Interviewer: A lone phenylalanine sits among the tryptophans of the site on our target, a tetratricopeptide repeat protein.

The target reads: MSEERRRGVDLFNEAWRLMETREDDDRLLHIAHASRYHWGEAEECKPENLARGEWQVSRVYTVLGRAEPAIWHAQRCLGHCEQNGIGDWDLAYGYEALARAHALAGNGEAAEWKSKAREAGDAIADPEGREHFDEDFATL

The starting design, a 63-residue helical minibinder, reads: MTRKERMRRTVERALREEGSEVSDETVAVLNEIIAIIEDPSTSEKIFRKKFKWALFFLAQILN

This is the structural model for those sequences.
């Protein structure tokens, strides 16, 4: 794997660890953005990698209580899916991220995104992916 | 095949295909997931709660 892809993968993992421990929220935010950045520089980068990177950044902002950036990066996740014909698991999580970010904002748009997330989640082909999605969906 | 067995196979694939390319910390996390799957005292609910990010992580590793 290229150096850029390796950095993208390793920083993605570290961001998950810091989301669980919350030992350094500033570092968490920096490395989530860095993971997404390094994927964008990787020769073997696919649109799915960018969508997943944006999804993680959106989740980090949600955990930090920052609704506006959470919405922004959820929109970028969905944008990668729509612009590249990405469906299934990745699309369902794009809607999930928007529902979660809008719920954090306390605005009236969360219900519409939650409905879209339910529909896309039910359409996930892989049973493991669908079950995992349903667990995340239940927390909306 | 059970959800734990499918996850174990996916993690083993990630270790086999990418384990020499990723950091030692990343390898340690992958091995921890396998250890928890193989522990007969770990409930399915506890496994899912502790490693809910594992599917997103495996998706990025395996591309």
């Amino acid at each position: 794997m290229s150096e850029e892809r390796r950095r993208g993968v390793d920083l993605f993992n570290e961001a998950w660890r810091l989301m669980e421990t919350r030992e350094d929220d500033d570092r968490l935010l920096h490395i989530a953005h860095a993971s997404r950045y390094h994927w964008g520089e990787a020769e073997e980068c696919k649109p799915e990698n960018l969508a997943r990177g944006e999804w993680q950044v959106s989740r980090v902002y949600t955990v930090l209580g920052r609704a506006e950036p959470a919405i922004w990066h959820a929109q970028r996740c969905l944008g990668h899916c729509e612009q590249n014909g990405i469906g299934d698991w990745d699309l369902a999580y794009g809607y999930e991220a928007l529902a979660r970010a809008h719920a954090l904002a306390g605005n009236g748009e969360a219900a519409e995104w939650k409905s879209k997330a339910r529909e896309a989640g039910d359409a996930i082909a892989d049973p493991e992916g669908r079950e995992h999605f349903d667990e995340d969906f239940a927390t909306l | 095949m059970t959800r734990k067995e499918r996850m174990r196979r996916t993690v083993e694939r990630a270790l086999r295909e990418e384990g020499s390319e990723v950091s030692d910390e990343t390898v340690a996390v992958l091995n921890e997931i396998i250890a928890i799957i193989e522990d007969p005292s770990t409930s399915e609910k506890i496994f899912r709660k502790k490693f809910k990010w594992a599917l997103f992580f495996l998706a990025q590793i395996l591309n």

How do the candidates get compared?

Designer: Each is built on the best design so far and judged against it. All structures and outcomes are computed predictions, with no binding measurements behind them.

Interviewer: Would Ser23→Ala hurt the binder's grip on the target?

Designer: Yes, predicted binding weakens. The binder's Ser23 sits in a loop and hydrogen-bonds to the target's Asp10 through both backbone and side chain. Alanine lacks the hydroxyl, which may explain the loss, though this candidate cannot be placed reliably.

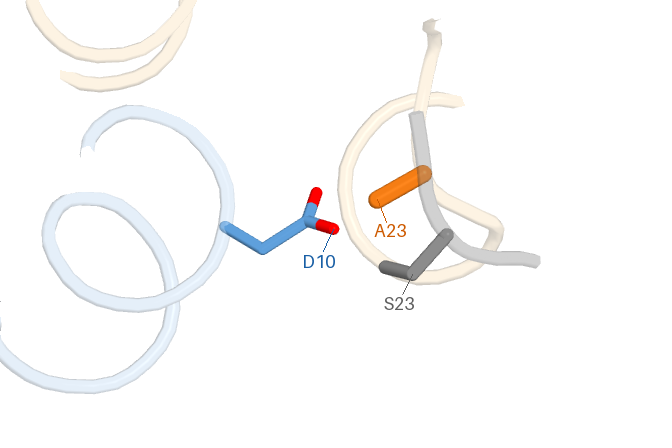
Ser23→Ala is laid onto the earlier pose near target Asp10, with the old side chain gray, the new one orange and target residues blue. Each close-up shows one of several predicted models, with close polar atoms joined by dashes; the description keeps to bonds found in a majority of the models.

Interviewer: Does Ser23→Gln with Lys52→Arg disrupt association?

Designer: Yes, modelled association suffers. The binder gives up the same serine and also changes Lys52 in helix 3, which lies near the target's like-charged Arg59 and makes a backbone hydrogen bond to target His132. The new pose is uncertain, and neither swap can be blamed alone.

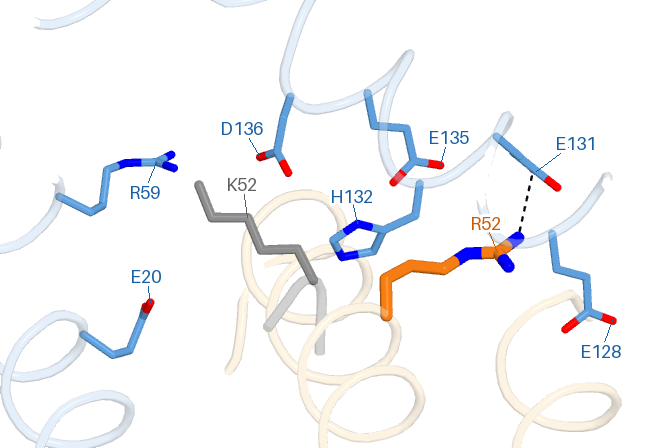
Lys52→Arg is shown with target residues including Arg59, His132 and Asp136.

Interviewer: After Arg3→Trp and Val22→Ala, does the binder attach better?

Designer: No, it is predicted to attach less well. Arg3, in helix 1, forms salt bridges with the target's Glu131 and Glu135, while the loop's Val22 rests against target Met1. Losing charge or nonpolar bulk could matter, but there is no dependable pose to check.

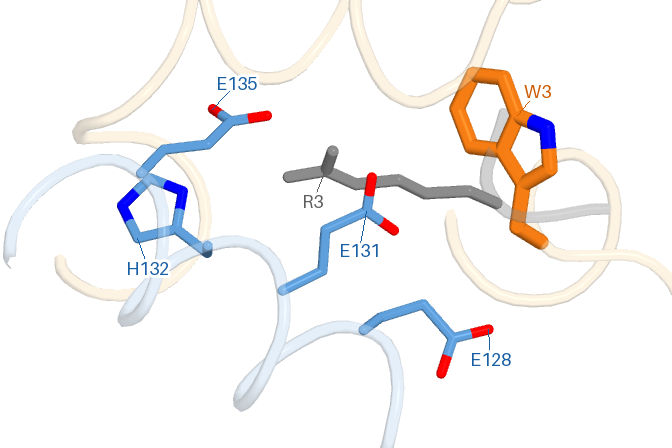
Arg3→Trp appears beside target Glu128, Glu131, His132 and Glu135.

Interviewer: Is Val22→Ile with Gln60→Ala expected to increase affinity?

Designer: No, a decrease is expected. Gln60, in helix 3, lies against the target's Phe12, Trp39 and Arg52 and hydrogen-bonds to its Asn49. Alanine is probably too short for that job, though position 22 also changes and the new arrangement is unresolved.

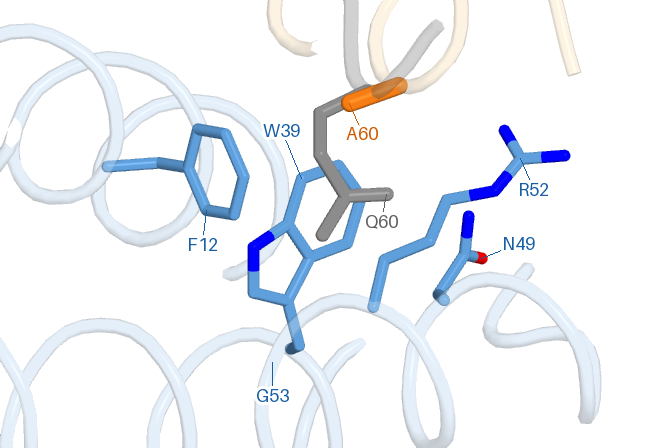
Gln60→Ala is shown with target Phe12, Trp39, Asn49 and Arg52.

Interviewer: Would Thr26→Arg with Val29→Gln hurt the grip?

Designer: Yes, the model has it weakening. In helix 2, Thr26 hydrogen-bonds to target Asp10 and Val29 touches target Asn13. Longer side chains may crowd this patch, but without a trustworthy pose that is a guess.

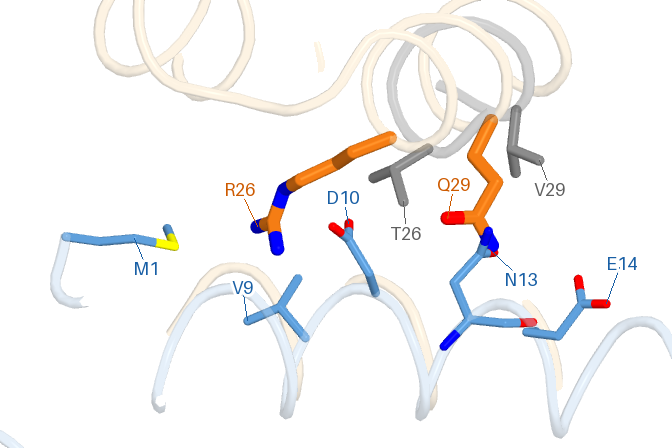
Thr26→Arg and Val29→Gln are laid onto the earlier pose near target Asp10 and Asn13.

Interviewer: Does Arg48→Ile disrupt association?

Designer: No, predicted association is about the same. This helix 3 position loses its salt bridges to the target's Glu131 and Glu135. Meanwhile the binder's Lys52 leaves target Arg59 and meets target Glu135 and Asp136, which may compensate. The start remains the best design so far.

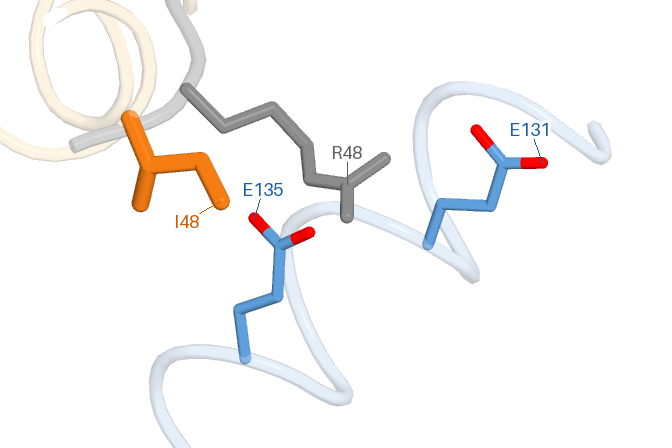
Arg48→Ile appears beside target Glu131 and Glu135.

Interviewer: After Phe57→Leu, does the binder attach better?

Designer: Yes, far better in the prediction, and the swap is carried forward. Phenylalanine in this helix 3 position touches the target's Phe12 and Asn13, whereas leucine touches only Asn13. Elsewhere, the binder's Lys49 reaches target Glu20, and its Asn63 hydrogen-bonds to the backbone of target Glu44. The smaller side chain perhaps lets the helix seat more comfortably.

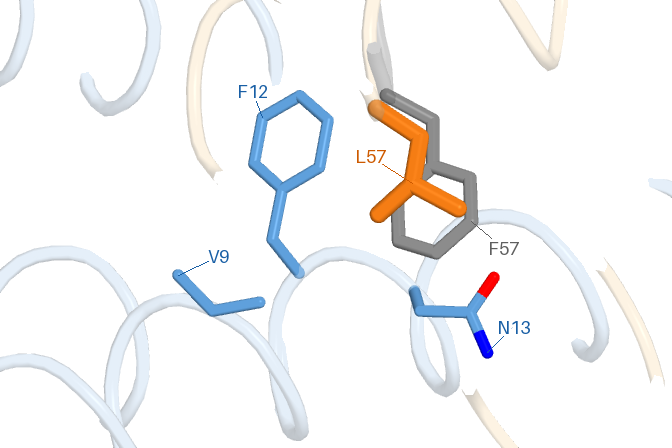
Phe57→Leu is shown with target Val9, Phe12 and Asn13.

Interviewer: Is Phe56→Tyr expected to increase affinity?

Designer: No, it is expected to fall. Either ring extends from helix 3 into the target's aromatic pocket of Phe12, Trp16, Trp55, Trp89 and Tyr93, so the contacts don't explain the drop. Burying tyrosine's hydroxyl without a partner may be costly.

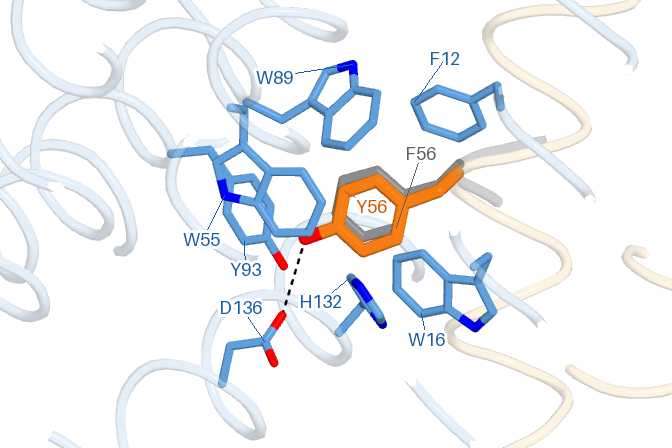
Phe56→Tyr is shown among target Phe12, Trp16, Trp55, Trp89 and Tyr93.

Interviewer: Would Arg3→His hurt the grip?

Designer: Yes, computed binding weakens. Histidine hydrogen-bonds to the target's Glu128 and Glu131 but loses arginine's salt bridge to the latter. That charge may matter in this particular design, even though the binder's Leu55 and Asn63 gain contacts.

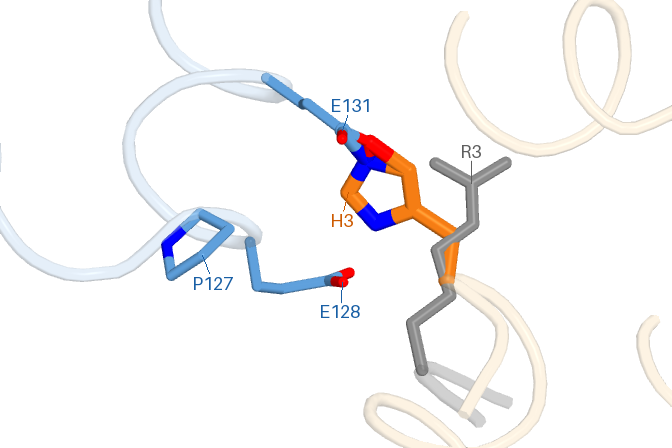
Arg3→His appears beside target Pro127, Glu128 and Glu131.

Interviewer: Does Phe56→Trp disrupt association?

Designer: No, predicted association improves, making this the best design so far. Tryptophan keeps the aromatic contacts and also reaches target Arg52. The binder's Leu55 now meets target Trp89, while its Asn63 leaves target Trp39. The larger ring system plausibly fills the pocket better, without tyrosine's hydroxyl.

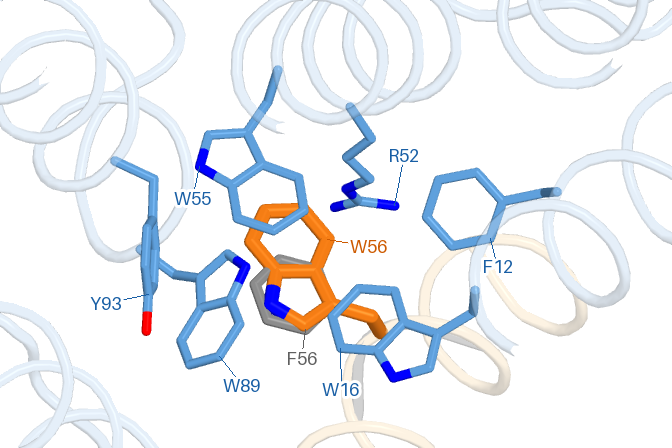
Phe56→Trp is shown among target Phe12, Trp16, Arg52, Trp55, Trp89 and Tyr93.

Interviewer: After Glu21→Leu, does the binder attach better?

Designer: No, it is predicted to attach far less well. Glu21, in helix 1, only grazes target Arg6, while leucine settles against target Met1. Those contacts don't account for so large a loss. A greasy side chain may simply suit this spot poorly.

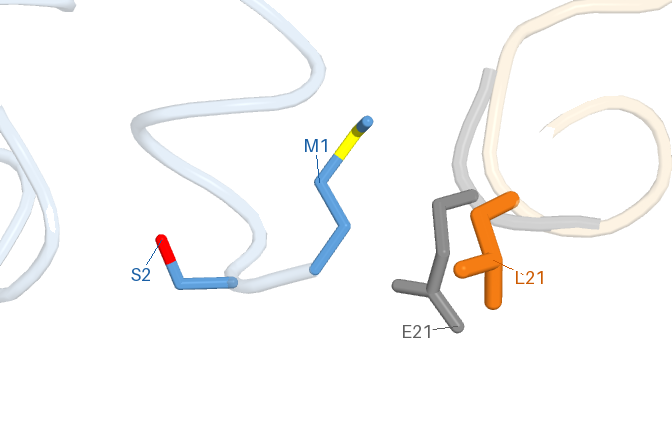
Glu21→Leu appears beside target Met1 and Ser2.

Interviewer: Is Glu21→Gln expected to increase affinity?

Designer: No, little change is expected, so glutamate stays. Glutamine touches target Met1, as leucine does, and the binder's Leu55 slips off target Trp89. Since a neutral amide is tolerated, polarity seems more important here than charge.

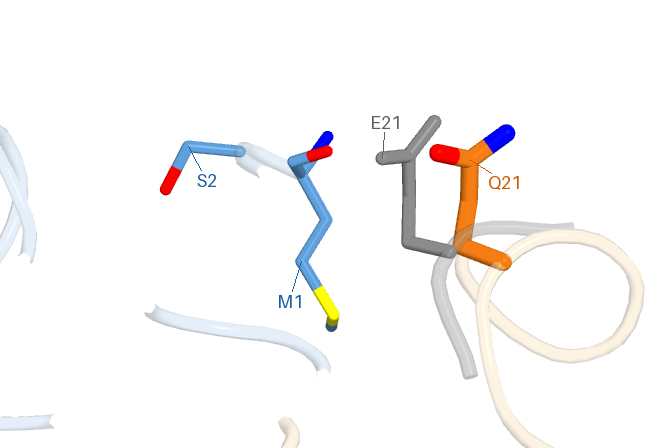
Glu21→Gln appears beside target Met1 and Ser2.

Interviewer: Would Asn63→Gln hurt the grip?

Designer: No, modelled binding holds steady. The binder's last residue loses hydrogen bonds to the target's Asn49 and Arg52, stays against its Lys46 and picks up its Arg5. The trade looks even, and asparagine stays.

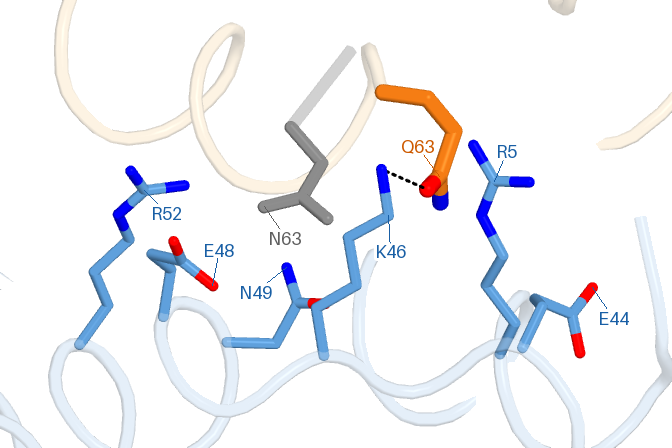
Asn63→Gln is shown with target Arg5, Lys46, Asn49 and Arg52.

Interviewer: Does Glu18→Tyr with Phe51→Glu disrupt association?

Designer: No, association is predicted to improve, and both swaps are kept. In helix 1, Glu18 only brushes target Arg5, whereas tyrosine rests on target Met1. In helix 3, Phe51 hardly reaches the target's Glu128 and His132, whereas glutamate hydrogen-bonds to that histidine. The binder's Lys49 also forms a salt bridge with target Glu20, while its Val29 leaves target Asn13. Both new side chains seem better engaged, but neither earns the credit alone.

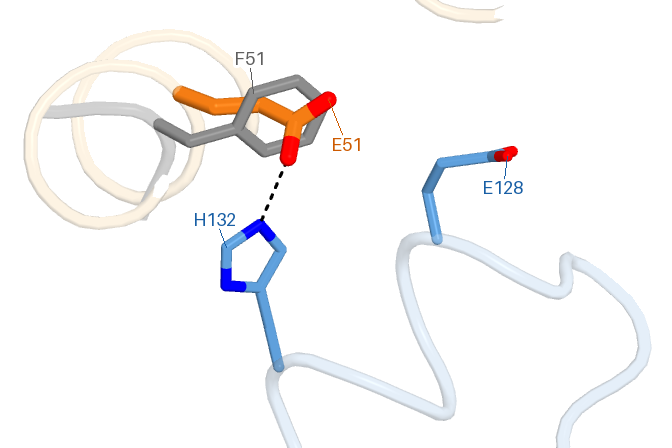
Phe51→Glu appears beside target Glu128 and His132.

Interviewer: With Arg3→His on this design, does the binder attach better?

Designer: No, the prediction is about as before, so arginine stays. Histidine keeps touching target Glu128 and again loses the bridge to target Glu131. This time the binder's Arg48 gains contact with target Glu135, and its Gln60 with target Asn49, perhaps offsetting the loss. A swap's cost can depend on the rest of the design.

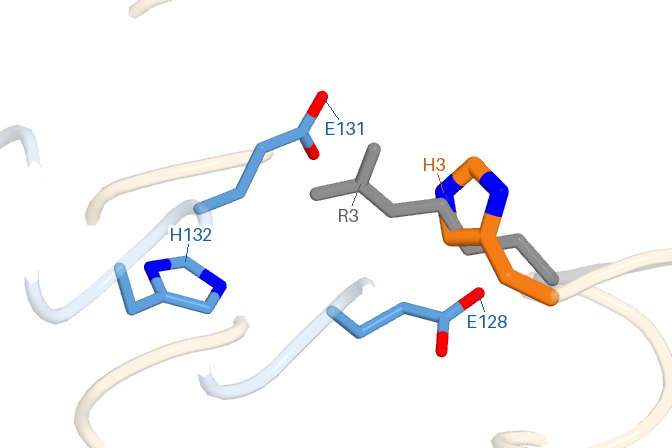
Arg3→His is shown with target Glu128, Glu131 and His132.

Interviewer: Is Tyr18→Phe expected to increase affinity?

Designer: No real change is expected. Phenylalanine keeps the contact with target Met1 and adds target Arg5, suggesting that the hydroxyl is dispensable. Tyrosine stays.

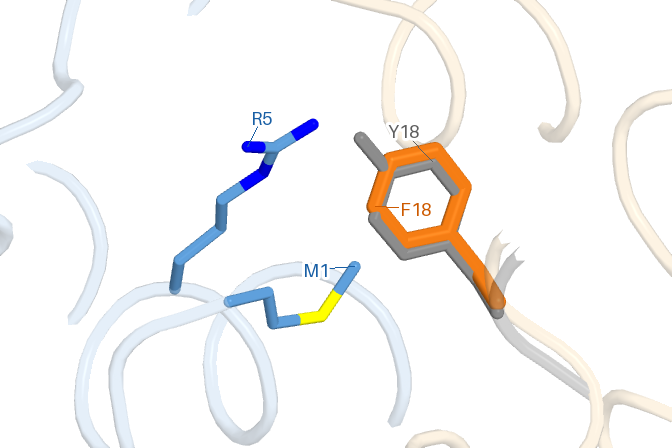
Tyr18→Phe appears beside target Met1 and Arg5.

Interviewer: Which candidate ranks best overall?

Designer: The one carrying Glu18→Tyr, Phe51→Glu, Phe56→Trp and Phe57→Leu. It is predicted to bind far better than the start, with a confidently modelled interface.

It reads: MTRKERMRRTVERALREYGSEVSDETVAVLNEIIAIIEDPSTSEKIFRKKEKWALWLLAQILN

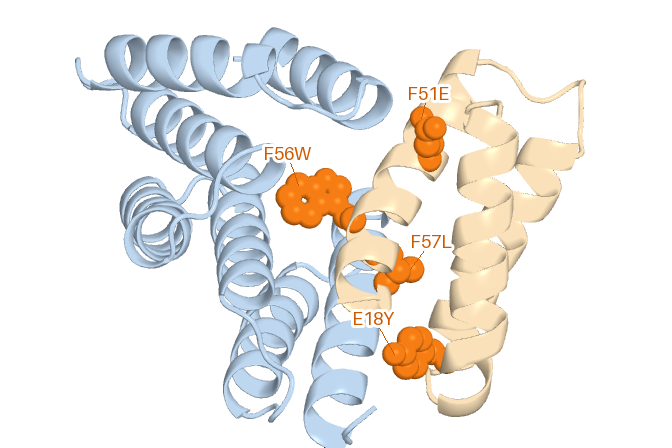
The whole final complex shows the target in pale blue, the binder in pale orange and side chains that differ from the start as orange spheres.

Interviewer: What does this target want from a binder?

Designer: The predictions favor an interface carried by helix 3, with tryptophan at 56 in the target's aromatic pocket, leucine rather than phenylalanine at 57, and probably glutamine at 60 reaching target Asn49. Around that core they favor serine at 23 for target Asp10, a polar residue at 21, and an aromatic ring at 18 together with glutamate at 51. Arginine is the safer choice at 3, facing the target's glutamates, while 48 and 63 tolerate some change. They argue against tyrosine at 56, lengthening 26 and 29 together, and especially leucine at 21.